Design review: an antibody Fv against a Flavobacterium noncentrifugens DUF2188 protein

Target, a DUF2188 domain-containing protein: MEHSIHITKTPQGWAAKCSSKCAVLFASENKNAAVLGAIEAAKRLYGKAIVFIHGIDGRILEERNI

Starting Fv: VH: QVQLQQSGAEVKKPGESLKISCKGSGYSFTGYSIGWVRQMPGKGLEWMGIIDSYDSDTRYSPSFQGQVTISADKSISTAYMQWSSLKASDTAMYYCARILYGEFSIEYGSTVYGLDIWGQGTMVTVSS VL: DIQMTQSPSTLSASVGDRVTITCRASQSVDDSVAWYQQKPGKAPKLLIYQASKLQSGVPSRFSGSESGTEFTLTISSLQPDDFATYYCQQSYDGDITFGQGTKLEIK

Co-folded model of the target and the binder:
Amino acid sequence: MEHSIHITKTPQGWAAKCSSKCAVLFASENKNAAVLGAIEAAKRLYGKAIVFIHGIDGRILEERNI
Amino acid sequence: QVQLQQSGAEVKKPGESLKISCKGSGYSFTGYSIGWVRQMPGKGLEWMGIIDSYDSDTRYSPSFQGQVTISADKSISTAYMQWSSLKASDTAMYYCARILYGEFSIEYGSTVYGLDIWGQGTMVTVSS
Amino acid sequence: DIQMTQSPSTLSASVGDRVTITCRASQSVDDSVAWYQQKPGKAPKLLIYQASKLQSGVPSRFSGSESGTEFTLTISSLQPDDFATYYCQQSYDGDITFGQGTKLEIK
């Protein structure tokens, strides 16, 4: 099973959340920090995952395999 | 109180440049994005584009890509819209608005919930 | 691109009436629909988000619902302050579009 992580803009900045769970894995005001923190959390929790990075308009802009 | 204050009405001639402003107050400006909406006289609302107030990342509606420039200066909590050469067809009311964000959920689709705070609008009139 | 077809274009009603305005999306947008009220010379005001959630400060006579790709704004008992133009808006997957608007007039 391949894990999916979504990084989205939120009222408090940027947050990373798994598509199959409601728990926030990582959050930061800074987008790049949220991406890096989410990747590290996903590696620790799942070993491998697909990370979807959203734009400020909600559109998926980037997909990373980790 | 949370508000967006826009610059005053503009009367311009075709070919002139223009930069209008949208200043946020009463909230953390860099925590939200600002969207821009055009309303031509007697017509409906048209989405123009969005800017992240924190890092100035900008996304344009396809209809407006290359037609305007959206920018922001977070040091003064202000977003801008700019035309390098106005046309008569740019005559319209221009609103800025704050994006209401929610949390991601695969069941709900989008984290962009809507436009919760609106500026009062800037009327731009372009005529010979 | 996702189109929002709003109907009717104009609606005449009396104070106390129950009023329903409809938007149909050209494809699935999940619940990513908002409704706005706009009075002449004023900025729009957010009423409903996520198809059915009432924005803070909006009277409870306003409600929203969805069925498939059809979205409905309902005013349960029309008040004088409710005569305005109403717009739906979808925000699915970053493709933001508005409906054409419904002008609600005094009968």

Residues are numbered sequentially along each chain, and heavy and light denote the binder's chains. All structures and binding outcomes here were computed, not measured.

The starting site centered on the target loop carrying Ile56 and Asp57 and on the target stretch from His6 to Pro11. Heavy CDR-H2 met the loop, heavy CDR-H3 spanned both patches, and light CDR-L3 added a backbone hydrogen bond to target Asp57.

1. The mutant combined heavy Tyr54Arg and light Gly94Tyr. Heavy Tyr54 had grazed target Glu29 and Asn30, while light Gly94 had bonded backbone to backbone with target Asp57. The binder bearing this pair underperformed the baseline, then the starting Fv, in predicted binding. No reliable complex emerged, perhaps because a ring in place of glycine crowded the close backbone approach.

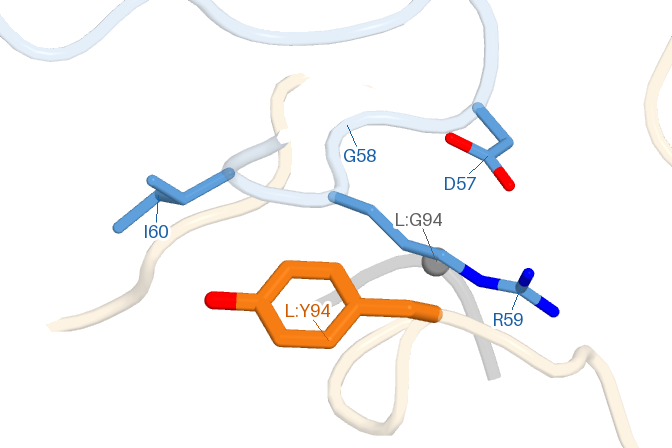
Light Gly94Tyr near target Asp57, Gly58 and Arg59, with the old side chain in gray, the new in orange and target residues in blue. These views use one predicted model apiece and draw its polar contacts as dashes; a bond that most other predictions lack is treated as absent in the text.

2. Heavy Tyr101Asp and Thr111Ile altered CDR-H3. The tyrosine had lain against target Lys9, Thr10, Pro11 and Ile56, hydrogen-bonding to the Ile56 backbone, and the threonine had touched target Thr8. When these replacements were modeled, the complex was destabilized. Its geometry was uncertain, but aspartate was probably too short to span both patches as the ring had.

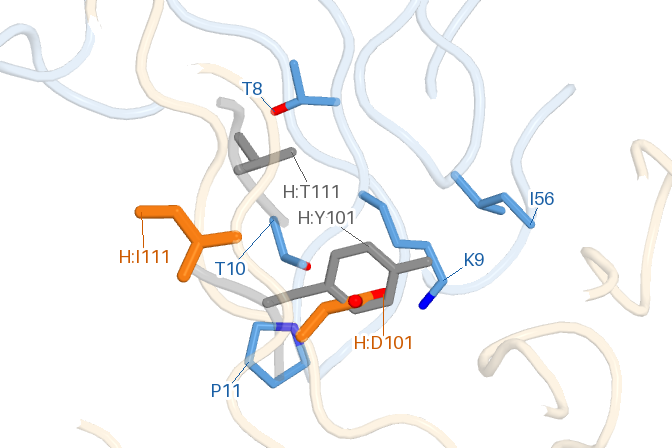
Heavy Tyr101Asp and Thr111Ile with target Thr8 through Pro11 and Ile56.

3. Heavy Gly31Ile came with heavy Val112Asn. The glycine had brushed target Lys9 through Pro11, and the valine had rested against target Asp57. The predicted interaction lost strength against the baseline. The binder could not be placed reliably. A polar amide may have suited the valine's niche poorly, though this mutant did not separate the two effects.

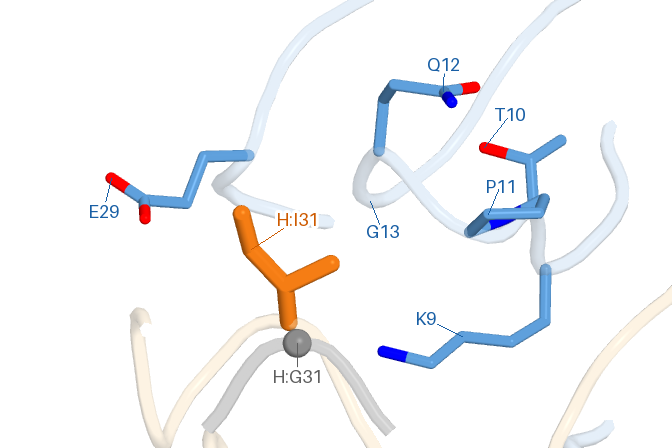
Heavy Gly31Ile beside target Lys9 through Gly13 and Glu29.

4. Heavy Ile50Phe and Arg59Phe put rings into CDR-H2. The isoleucine had contacted target Ile56 and Asp57, and the arginine had formed a salt bridge with Asp57 despite lying near the target's own Arg59. With this pair on the binder, predicted affinity decreased relative to the baseline. No dependable arrangement was found. Losing the charge pair and crowding the target loop were both plausible causes.

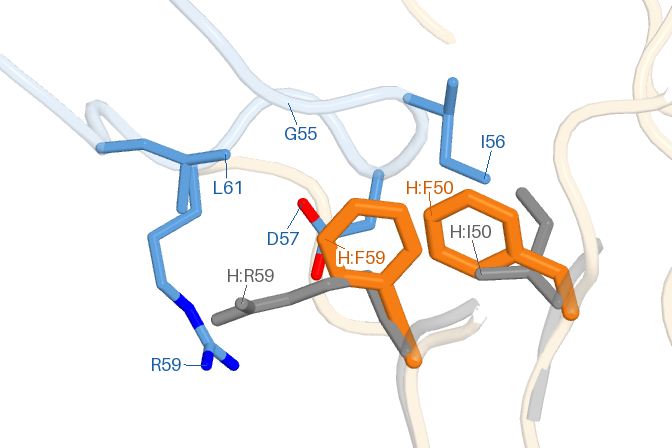
Heavy Arg59Phe and Ile50Phe, overlaid on the earlier design's pose, with target Ile56, Asp57 and Arg59.

5. The mutant carried heavy Asp52Asn, Tyr101Trp and Glu103Val, plus light Gly94Asp. Heavy Asp52 and Glu103 had paired with target Lys9 and Lys17 respectively, heavy Tyr101 had spanned both patches, and light Gly94 had bonded to target Asp57. The binder bearing these replacements was predicted to underperform the baseline. Its contacts were unresolved, but removing acids that faced lysines while adding one near an aspartate likely worsened the charge match.

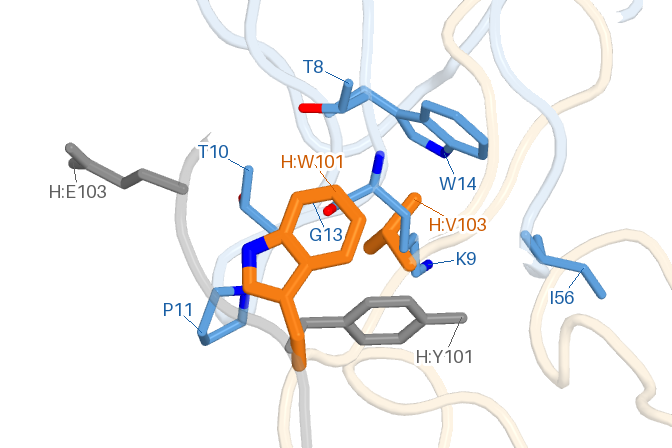
Heavy Tyr101Trp and Glu103Val, overlaid on the earlier design's pose, with target Thr8 through Pro11, Trp14 and Ile56.

6. Heavy Ile50Tyr, Tyr54His and Ile106Val were tried together. Heavy Ile50 had sat against target Ile56 and Asp57, whereas heavy Tyr54 had only skimmed target Glu29 and Asn30, and heavy Ile106 target Ser19. When the set was modeled, the complex became less stable than the baseline's. No clear binding mode appeared. As in mutant 4, a ring at heavy position 50 may have been too bulky.

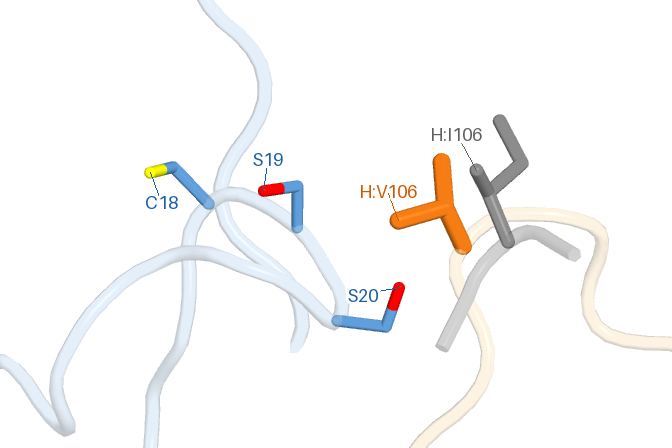
Heavy Ile106Val near target Cys18, Ser19 and Ser20.

7. Heavy Ser28Lys and Gly31Ile changed CDR-H1, where the serine had made no lasting contact and the glycine had brushed target Lys9 through Pro11. The predicted interaction gained strength over the baseline, and both replacements were carried forward. Heavy Lys28 formed a salt bridge with target Glu29. Heavy Ile31 leaned on the same glutamate, and its backbone hydrogen-bonded to target Lys9. This added foothold apparently outweighed the loss of heavy Arg59's packing against target Asp57. The result also made Val112Asn the likelier liability in mutant 3.

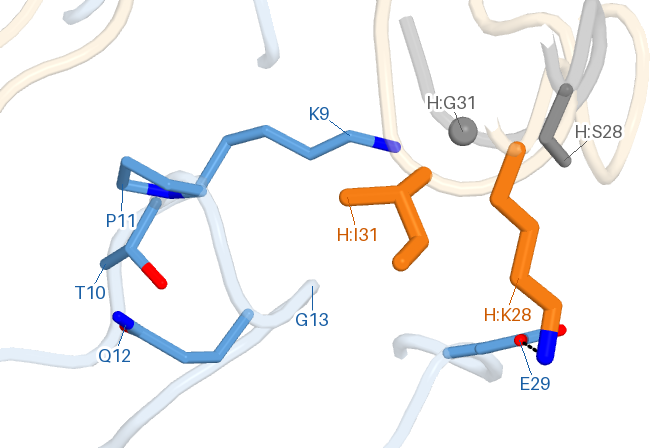
Heavy Gly31Ile and Ser28Lys with target Lys9 through Gly13 and Glu29.

8. Heavy Tyr54Asp was paired with heavy Tyr108Lys. Tyr54 had by now settled against target Glu29 and Asn30, while Tyr108 had no steady partner. With these on the binder, predicted affinity roughly matched the baseline, and neither was kept. The aspartate only grazed those target residues, and the lysine found no partner. The salt bridge from heavy Asp52 to target Lys9 and a hydrogen bond from heavy Glu103 to target Gln12 also disappeared, suggesting that they, like the Tyr54 ring, were dispensable.

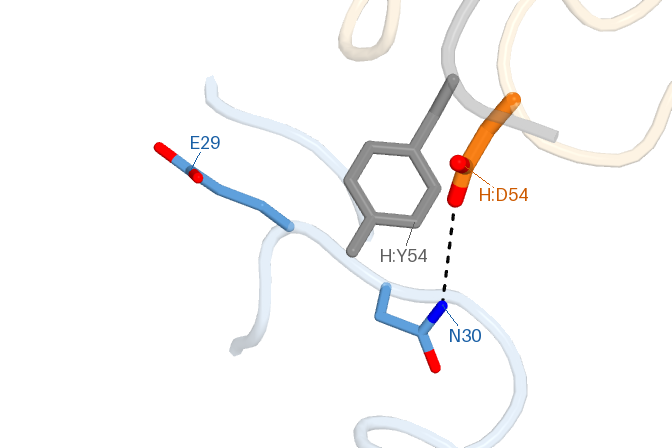
Heavy Tyr54Asp beside target Glu29 and Asn30.

9. The replacements were heavy Tyr54Phe, Tyr101His and Phe104Ser, with light Asp93Glu. Heavy Tyr54 had contacted target Glu29 and Asn30; heavy Tyr101, target Lys9, Thr10 and Ile56; and heavy Phe104, target His6 and Thr8. The light Asp93 backbone had bonded to target Arg59. The binder bearing them fell far below the baseline in predicted binding. It had no trustworthy placement. Shrinking both CDR-H3 aromatics seemed a likelier cause than the two conservative changes.

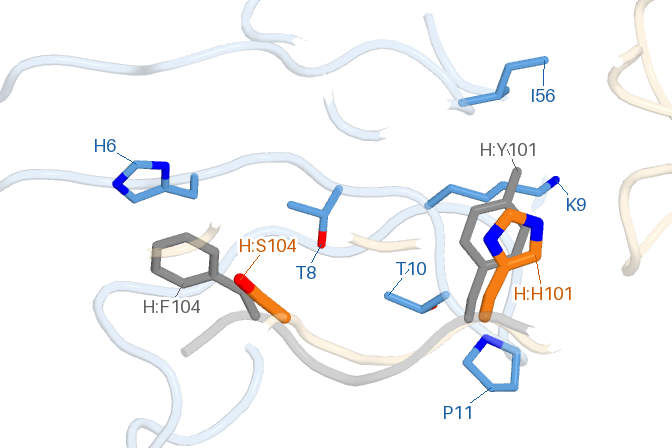
Heavy Tyr101His and Phe104Ser with target His6, Thr8, Lys9 and Ile56.

10. Heavy Ile51Pro and Ser105Asn replaced residues that had lightly touched target Ile56 and Ser20 respectively. When they were modeled, the complex was greatly destabilized. No reliable pose remained, and such marginal contacts did not explain the drop. Proline, which lacks a backbone amide hydrogen, may have distorted the strand supporting CDR-H2.

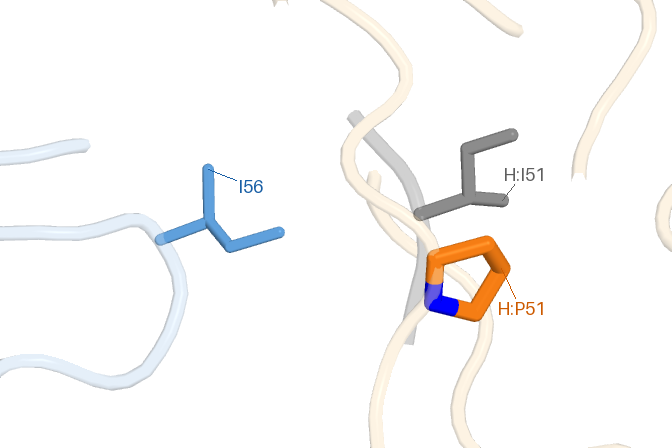
Heavy Ile51Pro near target Ile56.

11. Heavy Arg59Gln accompanied light Gly94Ile. The arginine had paired with target Asp57 and lain against target Leu61, and the glycine had bonded to the Asp57 backbone. The predicted interaction lost much strength against the baseline. New contacts could not be assigned. Both replacements probably loosened the hold on target Asp57, one by removing a charge and the other by adding a branched side chain.

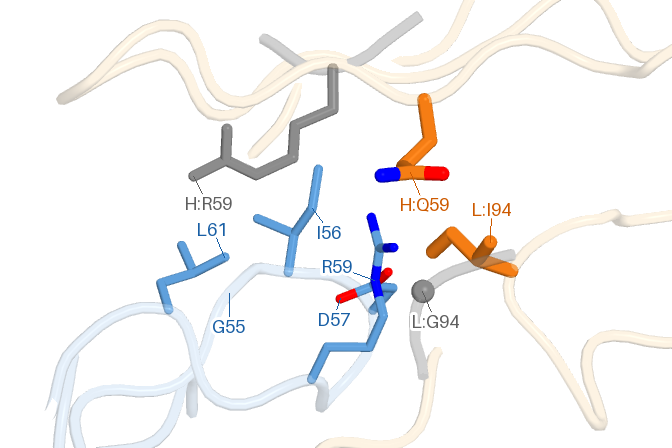
Heavy Arg59Gln and light Gly94Ile with target Ile56, Asp57, Arg59 and Leu61.

12. Heavy Lys28His and Ile31Phe replaced the CDR-H1 pair that had engaged target Glu29 and Lys9. With these on the binder, predicted affinity decreased relative to the baseline. The histidine made no steady contact, and the phenylalanine still met target Glu29 but lacked the backbone bond to Lys9. Histidine, shorter and mostly neutral, was presumably a poor substitute for lysine in a salt bridge.

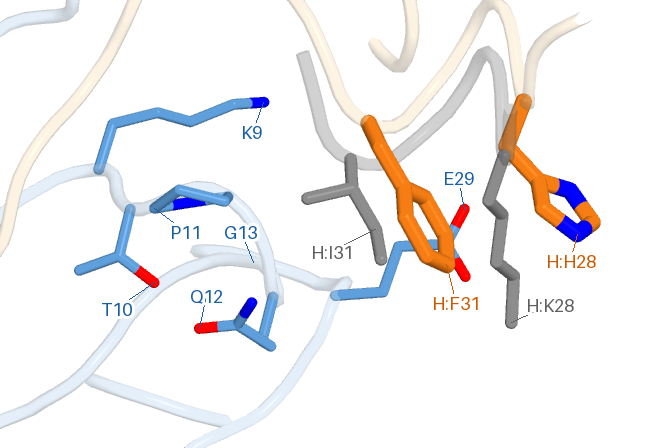
Heavy Ile31Phe and Lys28His beside target Lys9 through Gly13 and Glu29.

13. The mutant combined heavy Ser33Val, Tyr54Asp, Asp57Glu and Ser110Asn. Heavy Ser33 had grazed target Lys9 and Ile56, and heavy Asp57 had grazed that isoleucine too. Heavy Tyr54 had rested on target Glu29 and Asn30, while heavy Ser110 had no stable contact. The binder bearing this set outperformed the baseline in predicted binding, and all four were kept. Heavy Val33 packed against target Ile56. Heavy Glu57, though near target Asp57's like charge, formed a salt bridge with target Lys31, contacted target Gly55 and Ile56, and bonded to the Ile56 backbone. Heavy Asn110 bonded to the backbone of target Gly55 and Ile56 and touched Gly58, while heavy Asp54 only skimmed target Asn30. Elsewhere, heavy Ile50, Arg59 and Phe104 gained packing, whereas heavy Asp52, Glu103 and Val112 lost contacts. Closer enclosure of the target loop was the likely benefit, though no replacement was isolated.

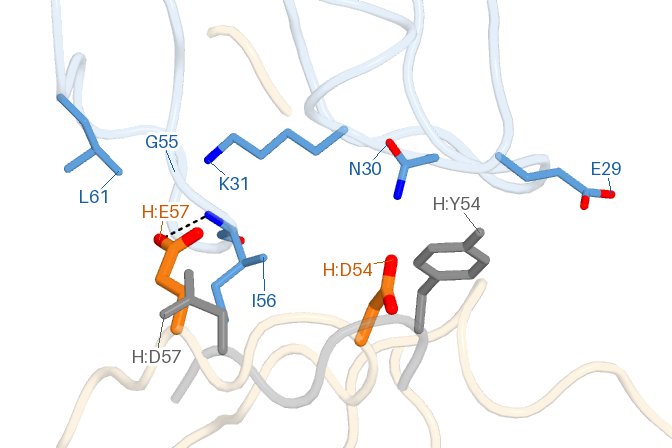
Heavy Asp57Glu and Tyr54Asp with target Asn30, Lys31, Gly55 and Ile56.

14. Heavy Ile106Phe and Val112Ile came with light Asp93Thr. Of the old residues, only heavy Ile106 still had a steady contact, with target His6. When the three were modeled, the complex was stabilized, and this mutant became the baseline. Heavy Phe106 lay on target Ser19 and Ser20, heavy Ile112 brushed target Ile56 and Asp57, and light Thr93 had no lasting partner. Heavy Thr111 also came against target Gly58. The broad ring may have helped by covering the serine loop.

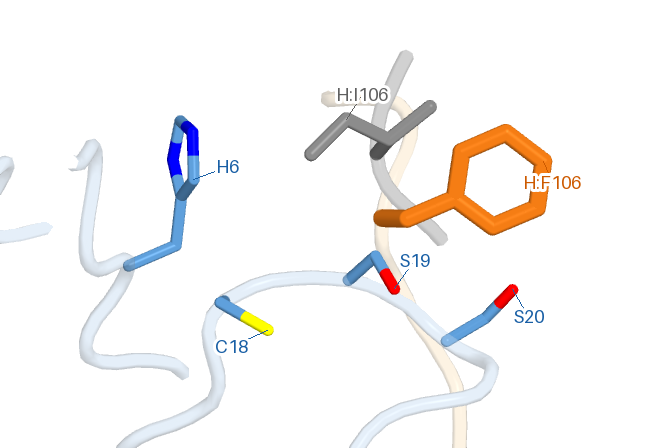
Heavy Ile106Phe with target His6, Cys18, Ser19 and Ser20.

15. Heavy Thr111Asn and Leu115Phe changed CDR-H3, where the threonine had touched target Gly58 and the leucine had no steady target contact. The predicted interaction gained strength over the baseline, and both were retained. Heavy Asn111 hydrogen-bonded to the backbone of target Lys9, plausibly because its amide reached farther than threonine's hydroxyl. Heavy Phe115 made no lasting contact, although an indirect effect on loop shape remained possible.

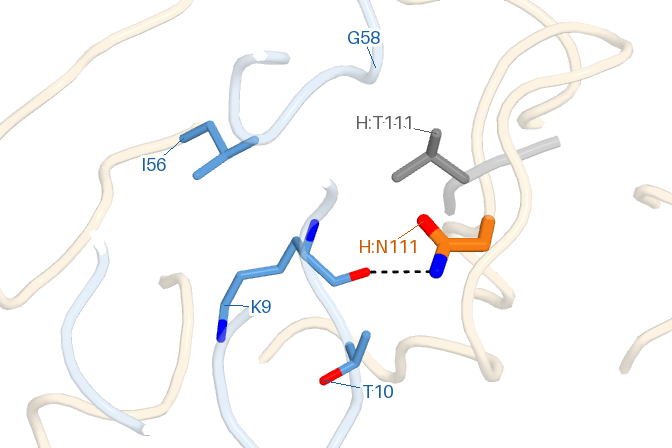
Heavy Thr111Asn with target Lys9, Thr10, Ile56 and Gly58.

Mutant 15 was the best design, with predicted binding far better than at the start: VH: QVQLQQSGAEVKKPGESLKISCKGSGYKFTIYVIGWVRQMPGKGLEWMGIIDSDDSETRYSPSFQGQVTISADKSISTAYMQWSSLKASDTAMYYCARILYGEFSFEYGNNIYGFDIWGQGTMVTVSS VL: DIQMTQSPSTLSASVGDRVTITCRASQSVDDSVAWYQQKPGKAPKLLIYQASKLQSGVPSRFSGSESGTEFTLTISSLQPDDFATYYCQQSYTGDITFGQGTKLEIK

It carried heavy Ser28Lys, Gly31Ile, Ser33Val, Tyr54Asp, Asp57Glu, Ile106Phe, Ser110Asn, Thr111Asn, Val112Ile and Leu115Phe, plus light Asp93Thr. In its confidently modeled interface, heavy Asp54 hydrogen-bonded to target Asn30, and heavy Asn110 to the backbone of target Asp57.

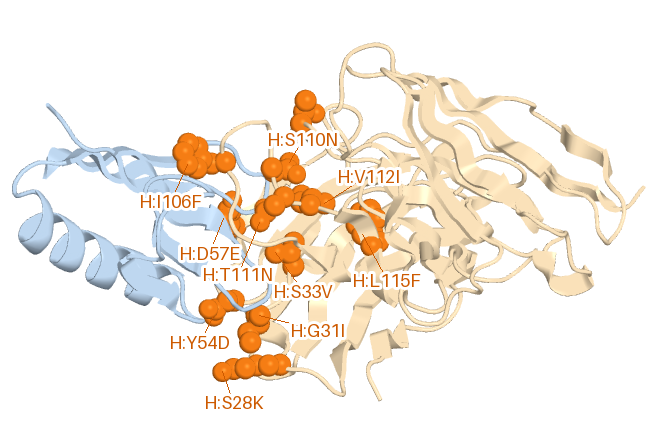
The whole final complex, with the target in pale blue, the binder in pale orange and side chains that differ from the start as orange spheres.

The predictions favored a heavy chain that enclosed the target's Gly55 to Asp57 loop. That meant compact hydrophobic side chains at heavy 33 and 50 against target Ile56, glutamate at heavy 57 reaching target Lys31, arginine at heavy 59 pairing with target Asp57, and asparagine at heavy 110 bonding to the loop's backbone. Along the target strand they favored tyrosine at heavy 101, linking target Lys9 to Ile56, asparagine at heavy 111, and phenylalanines at heavy 104 and 106 over target His6 and Ser19. Target Glu29 was best served by lysine at heavy 28 with isoleucine at heavy 31, while heavy 54 tolerated tyrosine or aspartate.

The predictions disfavored mutants with rings at heavy 50, proline at heavy 51, neutral residues at heavy 59, substitutes for heavy Tyr101, serine at heavy 104, asparagine at heavy 112, or larger residues in place of light Gly94. Because every replacement was made alongside others, these preferences were inferred from combinations and not established position by position.